The target is a DUF695 domain-containing protein from Actinomycetes, possibly a single domain of it.

Target sequence: MQLITDEDPPRFVQIWPSEATGEWVVREGVLGRAGRLRETGLDPASSPLDELTAPYLERAYAEADVDRYDYVVIQFPMRNSAYDRRLIERASEWLDQYLDERGLGYVDGYDRGKRESGGRIVVNIFARAKDGELGSVAAMAALRKGAADATRATIAHRGVDVDDWTIRYERSSGKLPGGFSL

Starting minibinder sequence: GDYDFDLAEIDRSVERIVAAFPVKDLEDIVEDMARMLHNAPPGSEQQAWLKLHLPRLIRRVAEKRRQ

Predicted starting complex, target first:
């Protein structure tokens, strides 16, 4: 679970049970920076989640409205089926972890197929981000850290109520005719 | 084309980026943005956005490096 403040910059807290111990783990920090991890030593059976979240709610943390998150797309031109499958697996997992550790968002899915603007085949990795501008820059940084070959990627974002995509990263070697589309 | 950017929002966006990333990542981001500006289609939204963000980001990264 995640709570966020309205501060500038926003702060976040995440609370989940450890896979190793089953005890509550807390990660918190400033939105966009890797959060600080704390093992609480508390068992969910003895200390319910509401008990851990109450102090944060009193400090103006609130549940994030993920339905209002911006869309971020990381798009690669097709290479071949084996390469694209490996790309999807590695990049989706790495990007998801990279965004989540910073409270920025999460990877929501992927597809591979012809673009709406043309018959060219692309791989799309879909993310949801609290702030699409910051999420796009974070995705660019994540690719450089080894998630995928950034020289092939285009990164764009839009708001939920916005029809058009705003490109924030584009490589000439990865650019496709007909402008950006899914 | 003509794009209506709010300079205050640009300053806030740059501050959020600078706050979110360590200097090493910011230096990589600056390098990427500089390359994108060089290749941006004239008159595009991308070009306009980069012309406003990149100089501000370069200045703030230099300031952060000194901290």
């Amino acid at each position: 679970m995640q709570l966020i403040t309205d501060e500038d910059p926003p702060r976040f807290v995440q609370i989940w049970p450890s896979e190793a111990t089953g005890e509550w783990v807390v990660r918190e920090g400033v939105l966009g920076r890797a959060g600080r991890l704390r093992e609480t030593g508390l068992d969910p059976a003895s200390s319910p989640l509401d008990e851990l979240t109450a102090p944060y709610l009193e400090r103006a943390y609130a549940e994030a409205d993920v339905d209002r998150y911006d869309y971020v797309v990381i798009q690669f031109p097709m290479r071949n089926s084996a390469y694209d499958r490996r790309l999807i697996e590695r990049a989706s997992e790495w990007l998801d972890q990279y965004l989540d550790e910073r409270g920025l968002g999460y990877v929501d899915g992927y597809d591979r197929g012809k673009r709406e603007s043309g018959g060219r085949i692309v791989v799309n990795i879909f993310a949801r981000a609290k702030d699409g501008e910051l999420g796009s820059v974070a995705a660019m940084a994540a690719l450089r850290k080894g998630a995928a070959d950034a020289t092939r990627a285009t990164i764009a974002h839009r708001g939920v109520d916005v029809d058009d995509w705003t490109i924030r990263y584009e490589r000439s070697s990865g650019k496709l005719p007909g402008g950006f589309s899914l | 084309g003509d794009y209506d950017f709010d300079l205050a929002e640009i300053d806030r966006s740059v501050e959020r980026i600078v706050a979110a990333f360590p200097v090493k990542d910011l230096e990589d981001i600056v390098e990427d943005m500089a390359r994108m500006l060089h290749n941006a289609p004239p008159g595009s939204e991308q070009q306009a956005w980069l012309k406003l963000h990149l100089p501000r980001l370069i200045r703030r990264v230099a300031e952060k490096r000194r901290q």

All structures here are computed, and every statement about binding is a prediction drawn from a modeled interface, not a measurement.

## Candidate 1: position 53

H53->R is expected to enhance affinity. In the starting binder, H53 sits on helix 3 with no steady contact to the target. Arginine is longer and reliably positive, and it forms a salt bridge with E133 on a target helix, which probably accounts for the gain.

Contacts also rearrange along binder helix 1. S13 gains a hydrogen bond to target E133 and the backbone of A20 gains one to target R102, while R16 loses its salt bridge to target D8. This candidate becomes the current lead.

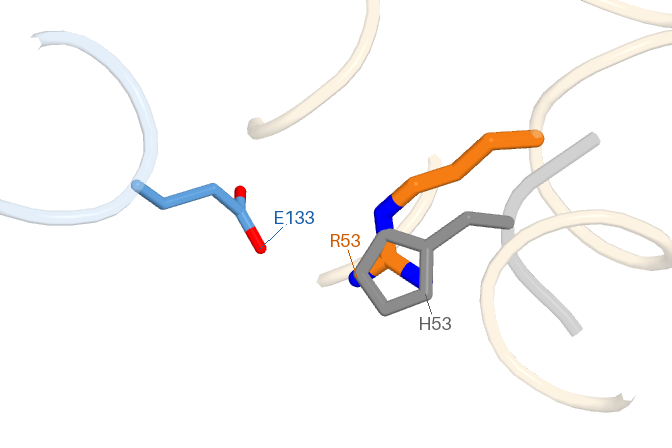
H53->R beside target E133, with the old side chain in gray, the new one in orange and target residues in blue. The close-ups each come from a single predicted structure, whose polar contacts are dashed; the text follows the consensus of the predictions, so the two can differ.

## Candidate 2: positions 21, 29, 31 and 32

F21->V/I29->Y/E31->R/D32->L is expected to reduce affinity sharply. The model cannot place this binder with confidence, so any explanation rests on the current lead.

There, F21, in the loop after binder helix 1, lies against target Y98, L134, V137 and A138. On binder helix 2, I29 meets target V137, and E31 and D32 both pair with target R144. Valine would fill less of the hydrophobic patch, tyrosine could crowd it, and R144 would face a positive charge and a leucine in place of its acidic partners. Any of these could contribute, and none is kept.

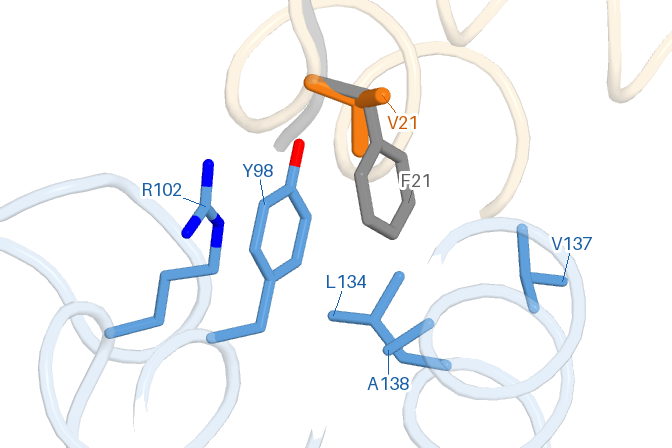
F21->V overlaid on the earlier design's pose, near target Y98, R102, L134, V137 and A138.

## Candidate 3: positions 16, 36, 39 and 45

A large drop in affinity is predicted for R16->K/M36->I/N39->I/E45->L, which has no reliable docked position. In the current lead, binder R16 only grazes target D131 and L134, and N39 only brushes target S172.

The other replacements disturb firmer contacts. Binder M36 rests on R168 and Y169 of a target strand, and E45, on helix 3, forms a salt bridge with R168. Branched isoleucine may fit less well than flexible methionine, and leucine cannot pair with a charge, though their effects cannot be separated here. The current lead stays.

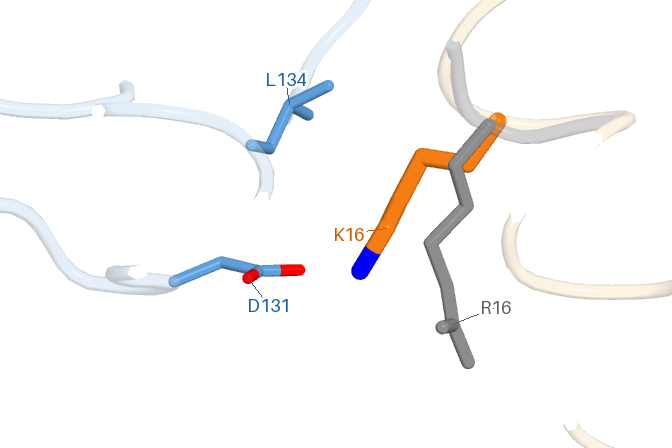
R16->K superimposed on the earlier design's pose, with target D131 and L134.

## Candidate 4: positions 13, 19, 21 and 29

With S13->H/A19->K/F21->L/I29->V, predicted affinity falls steeply and the binder's placement becomes uncertain. In the current lead, binder S13 hydrogen-bonds to target E133, and A19 lies against R33 in a target loop. Histidine needs more room than serine, and lysine would bring a positive charge close to that arginine.

Leucine at 21 and valine at 29 remain hydrophobic, but both shrink the side chains covering target V137. This hints that size matters on that patch, without proving it. The replacements are dropped.

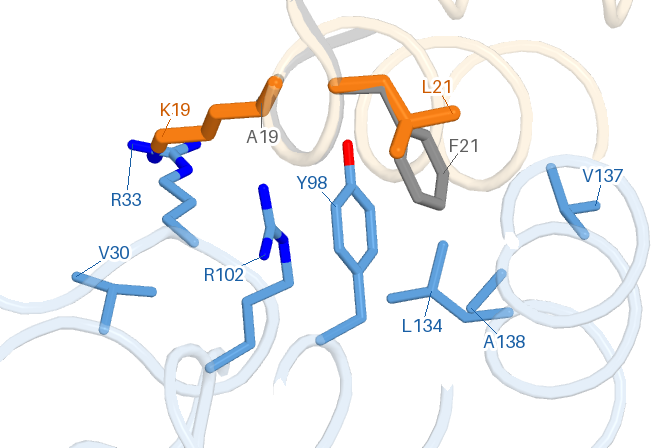
F21->L and A19->K laid onto the earlier design's pose, near target R33, Y98, L134, V137 and A138.

## Candidate 5: positions 16 and 25

R16->Y/D25->Q is expected to weaken binding greatly, and no trustworthy complex emerges. Binder R16 makes only glancing contact in the current lead, but D25, on helix 2, hydrogen-bonds to target Y98 and forms a salt bridge with target K145.

Glutamine can still hydrogen-bond, but it is longer and uncharged. Losing the charge pair is a plausible cause, as is putting a bulky ring at 16 near the acidic target D131. The current lead is unchanged.

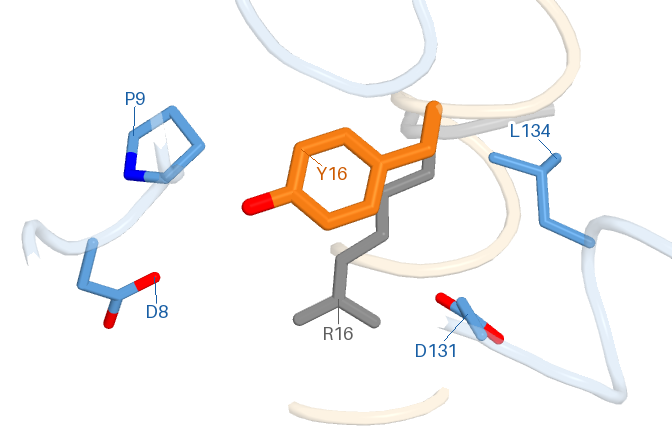
R16->Y overlaid on the earlier design's pose, alongside target D8, P9, D131 and L134.

## Candidate 6: positions 36 and 49

M36->Y/W49->F is expected to enhance affinity substantially. On binder helix 2, M36 touched target R168 and Y169. Y36 now nestles among target M140, T151, Y169 and E170, and hydrogen-bonds to the backbone of A150 and A153. Tyrosine suits such a site because its ring covers nonpolar surface while its hydroxyl can satisfy backbone polar groups.

On helix 3, F49 keeps the tryptophan's packing against target R168 but gives up its contacts with E133, including a hydrogen bond. The pose shifts, bringing binder D32 and M33 against target M140, while S13, A19 and A20 lose contacts. Y36 looks the likelier source of the gain, but neither replacement is tested alone. Both pass into the current lead.

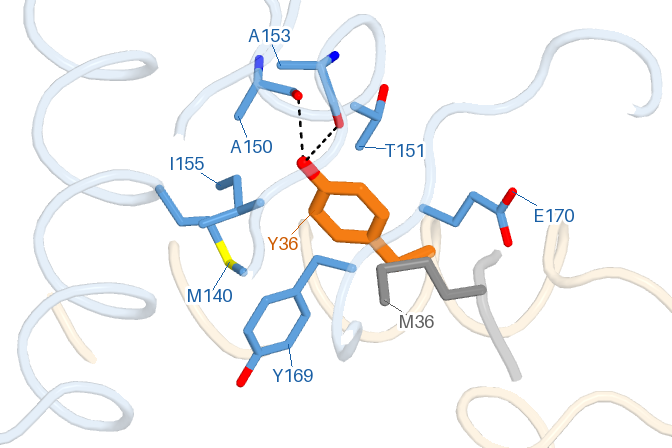
M36->Y among target M140, A150, T151, A153, I155, Y169 and E170.

## Candidate 7: positions 7, 47, 58 and 62

Predicted affinity rises with L7->P/Q47->E/I58->T/A62->G. Position 7 lies on binder helix 1 and the others on helix 3, and none has a steady target contact before or after.

Elsewhere, binder S13, A19 and A20 regain their contacts with target E133, R33 and R102, respectively, and binder K64 no longer sits near the like charge of R33. Binder M33 loses its packing on target V137, and R53 a hydrogen bond to target Y169. A small adjustment in how the helices sit may be responsible, but the contacts do not show how these replacements act. All four are carried forward in the current lead.

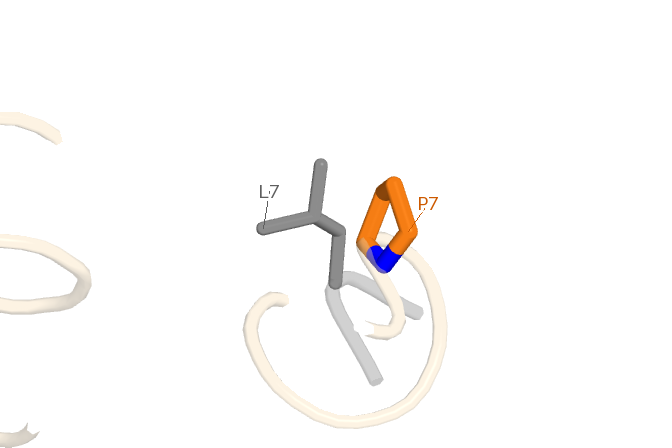
L7->P with the old binder laid onto the new pose and no target residue near enough to draw.

## Candidate 8: positions 17 and 32

I17->S/D32->N is expected to cost a great deal of affinity, and the model finds no dependable pose. In the current lead, I17 on binder helix 1 packs against target V137, while D32 touches target M140 and pairs with R144.

Serine is too small and polar to replace that hydrophobic contact. Asparagine preserves the shape of aspartate but not its charge. Either loss could matter, and the pair is discarded.

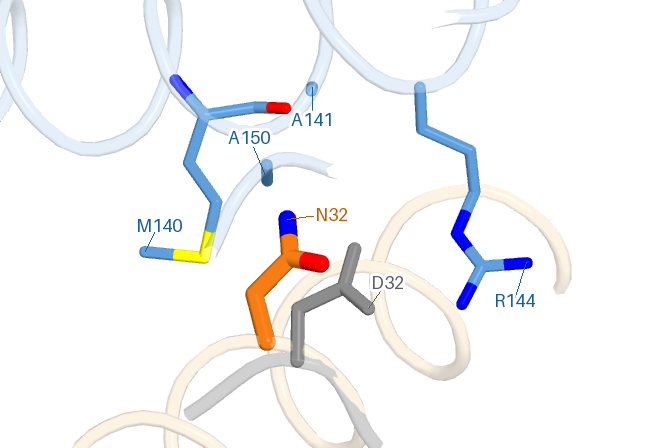
D32->N superimposed on the earlier design's pose, with target M140, A141, R144 and A150.

## Candidate 9: position 28

D28->Y is expected to reduce affinity. On binder helix 2, D28 both packs against target R144 and forms a salt bridge with it. Tyrosine keeps the packing but loses the salt bridge.

Aromatic rings often stack well on arginine, but this single replacement suggests that a negative charge is worth more here, even with binder E31 and D32 nearby. The current lead retains D28.

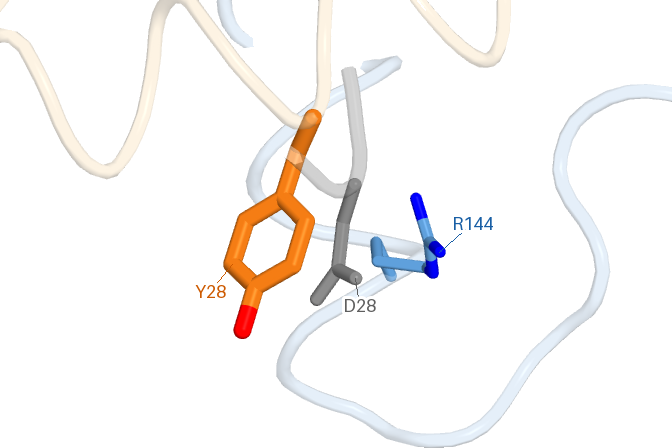
D28->Y next to target R144.

## Candidate 10: positions 20, 25, 28 and 41

A20->K/D25->E/D28->E/P41->A brings a major predicted loss of affinity, with no well-defined pose. In the current lead, binder A20 tucks against target L134, its backbone hydrogen-bonded to target R102. Lysine would add bulk and positive charge there.

Glutamates at 25 and 28 keep their charge but reach farther, which may misalign them with target K145 and R144. Alanine also removes the ring of P41, a binder loop residue that rests on target E170. The individual effects are unresolved, and the current lead stands.

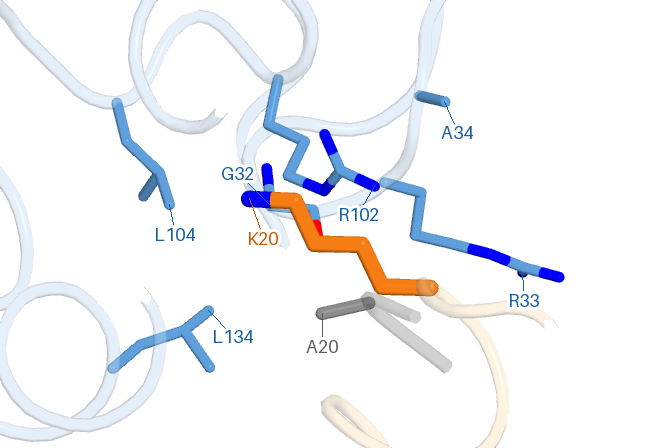
A20->K laid onto the earlier design's pose, near target G32, R33, A34, R102, L104 and L134.

## Candidate 11: positions 16 and 41

For R16->P/P41->I, the expectation is much weaker binding, and the complex cannot be modeled confidently. In the current lead, binder R16 now forms salt bridges with target D131 and E133.

Proline cannot make these pairs and, lacking a backbone amide hydrogen, tends to disrupt the middle of a helix. Isoleucine at 41 could also reshape the binder loop that meets target E170. Neither replacement is adopted.

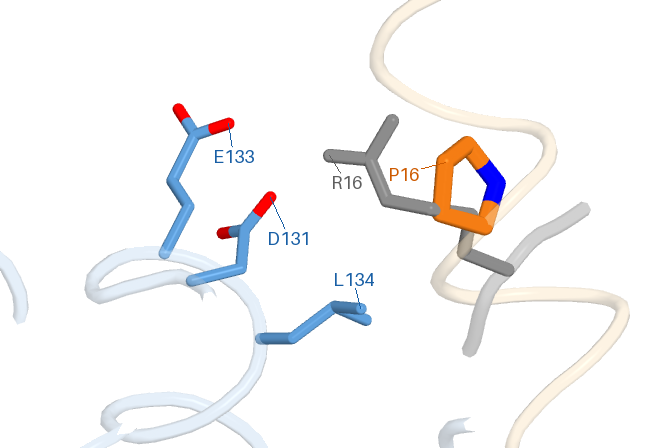
R16->P with target D131, E133 and L134.

## Candidate 12: positions 25, 29, 36 and 49

D25->Y/I29->M/Y36->A/F49->E is predicted to lower affinity severely and leaves the docking unresolved. Alanine at binder position 36 would vacate the site around target M140 and Y169 and forfeit the hydrogen bonds to the target backbone.

Tyrosine at 25 cannot form the salt bridge to target K145, and methionine alters the fit of position 29 against target V137 and A141. Glutamate at 49 could pair with target R168, but would also sit by the negative E133. With so much disturbed, no single cause stands out. The current lead is kept.

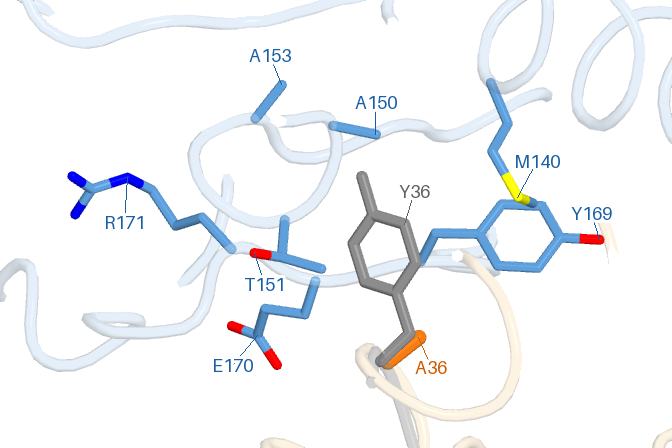
Y36->A overlaid on the earlier design's pose, among target M140, A150, T151, A153, Y169, E170 and R171.

## Candidate 13: position 20

A20->K alone is expected to reduce affinity markedly. Binder A20 sat against target L134, with a backbone hydrogen bond to R102. The pose now shifts, and K20 forms a salt bridge with target D100 and hydrogen bonds with the backbone of target Q2 and G105.

Meanwhile, binder A19, D32 and Y36 lose their packing on target R33, M140 and A150, respectively. Lysine apparently does not fit where alanine did, and its new polar contacts fail to make up for the displacement. It may also have contributed to the result for candidate 10. A20 stays in the current lead.

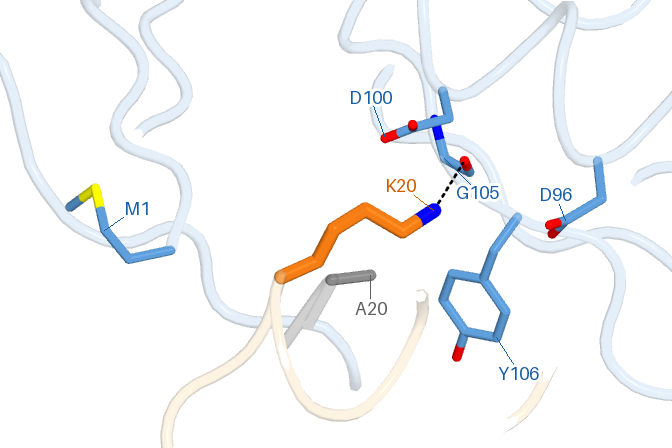
A20->K with the old binder laid onto the new pose, showing target M1, D96, D100, G105 and Y106.

## Candidate 14: position 49

Affinity is expected to fall considerably with F49->M. Binder F49 packs against target E133 and R168, whereas methionine holds no steady contact. Other contacts reshuffle: binder D25 gains a salt bridge to target R102, but A20 loses its backbone hydrogen bond to that residue and Q46 loses its packing on target I167.

Both tryptophan and phenylalanine at 49 lie against R168, so a flat, rigid ring seems to supply something that a flexible hydrophobic chain cannot. The current lead keeps F49.

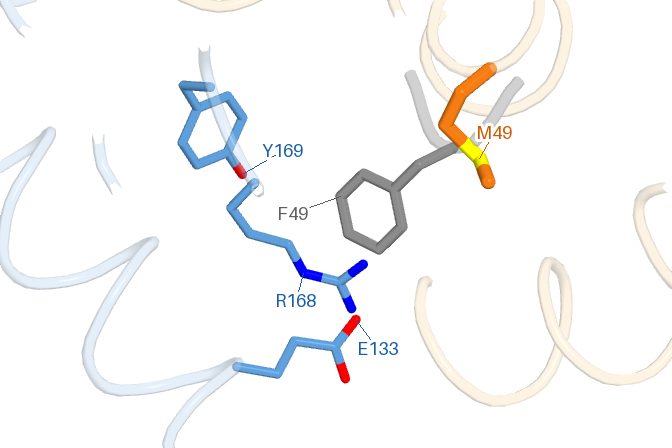
F49->M near target E133, R168 and Y169.

## Candidate 15: positions 21 and 36

F21->V/Y36->K is expected to reduce affinity drastically, and no convincing pose is found. Both replacements remove aromatic rings from the binder's interface. Valine would cover less of target Y98, V137 and A138 than F21 does.

Lysine can donate hydrogen bonds, but it lacks the broad face of Y36 and would place a charge in the partly nonpolar site by target M140 and Y169. Either could explain the loss, and neither is kept.

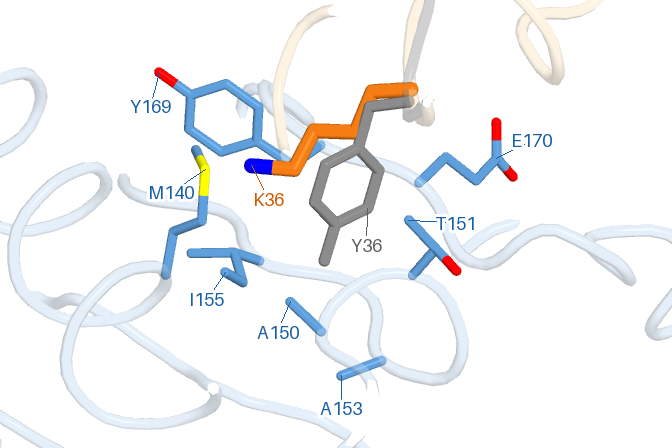
Y36->K superimposed on the earlier design's pose, with target M140, A150, T151, A153, I155, Y169 and E170.

## The final design and what the predictions favor

The best design overall is candidate 7, which carries L7->P/M36->Y/Q47->E/W49->F/H53->R/I58->T/A62->G. Its interface is modeled with confidence, and its expected affinity is far higher than that of the starting binder.

Final sequence: GDYDFDPAEIDRSVERIVAAFPVKDLEDIVEDMARYLHNAPPGSEQEAFLKLRLPRLTRRVGEKRRQ

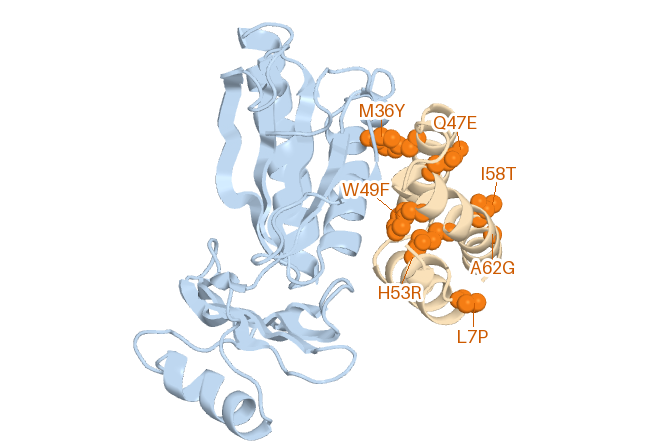
The final complex, with the target in pale blue, the binder in pale orange and the side chains that differ from the start as orange spheres.

The predictions favor hydrophobic cover for the target helix bearing L134, V137, M140 and A141, supplied by binder I17, F21, I29 and M33, with a small alanine at 20. They favor tyrosine at 36, packing between target M140 and Y169 and bonding to the backbone of A150 and A153, and an aromatic ring at 49 against target R168.

Around this core, they favor complementary charges: binder D25 for target K145, acidic residues at 28, 31 and 32 for target R144, and arginines at 53 and 16 for target E133 and D131.

The clearest things to avoid, each tested singly, are lysine at 20, methionine at 49 and trading the charge at 28 for tyrosine. Shrinking binder residues 17, 21 or 36, neutralizing 25 or 32, and putting proline at 16 also look unfavorable in the predictions, though that evidence comes only from combined replacements.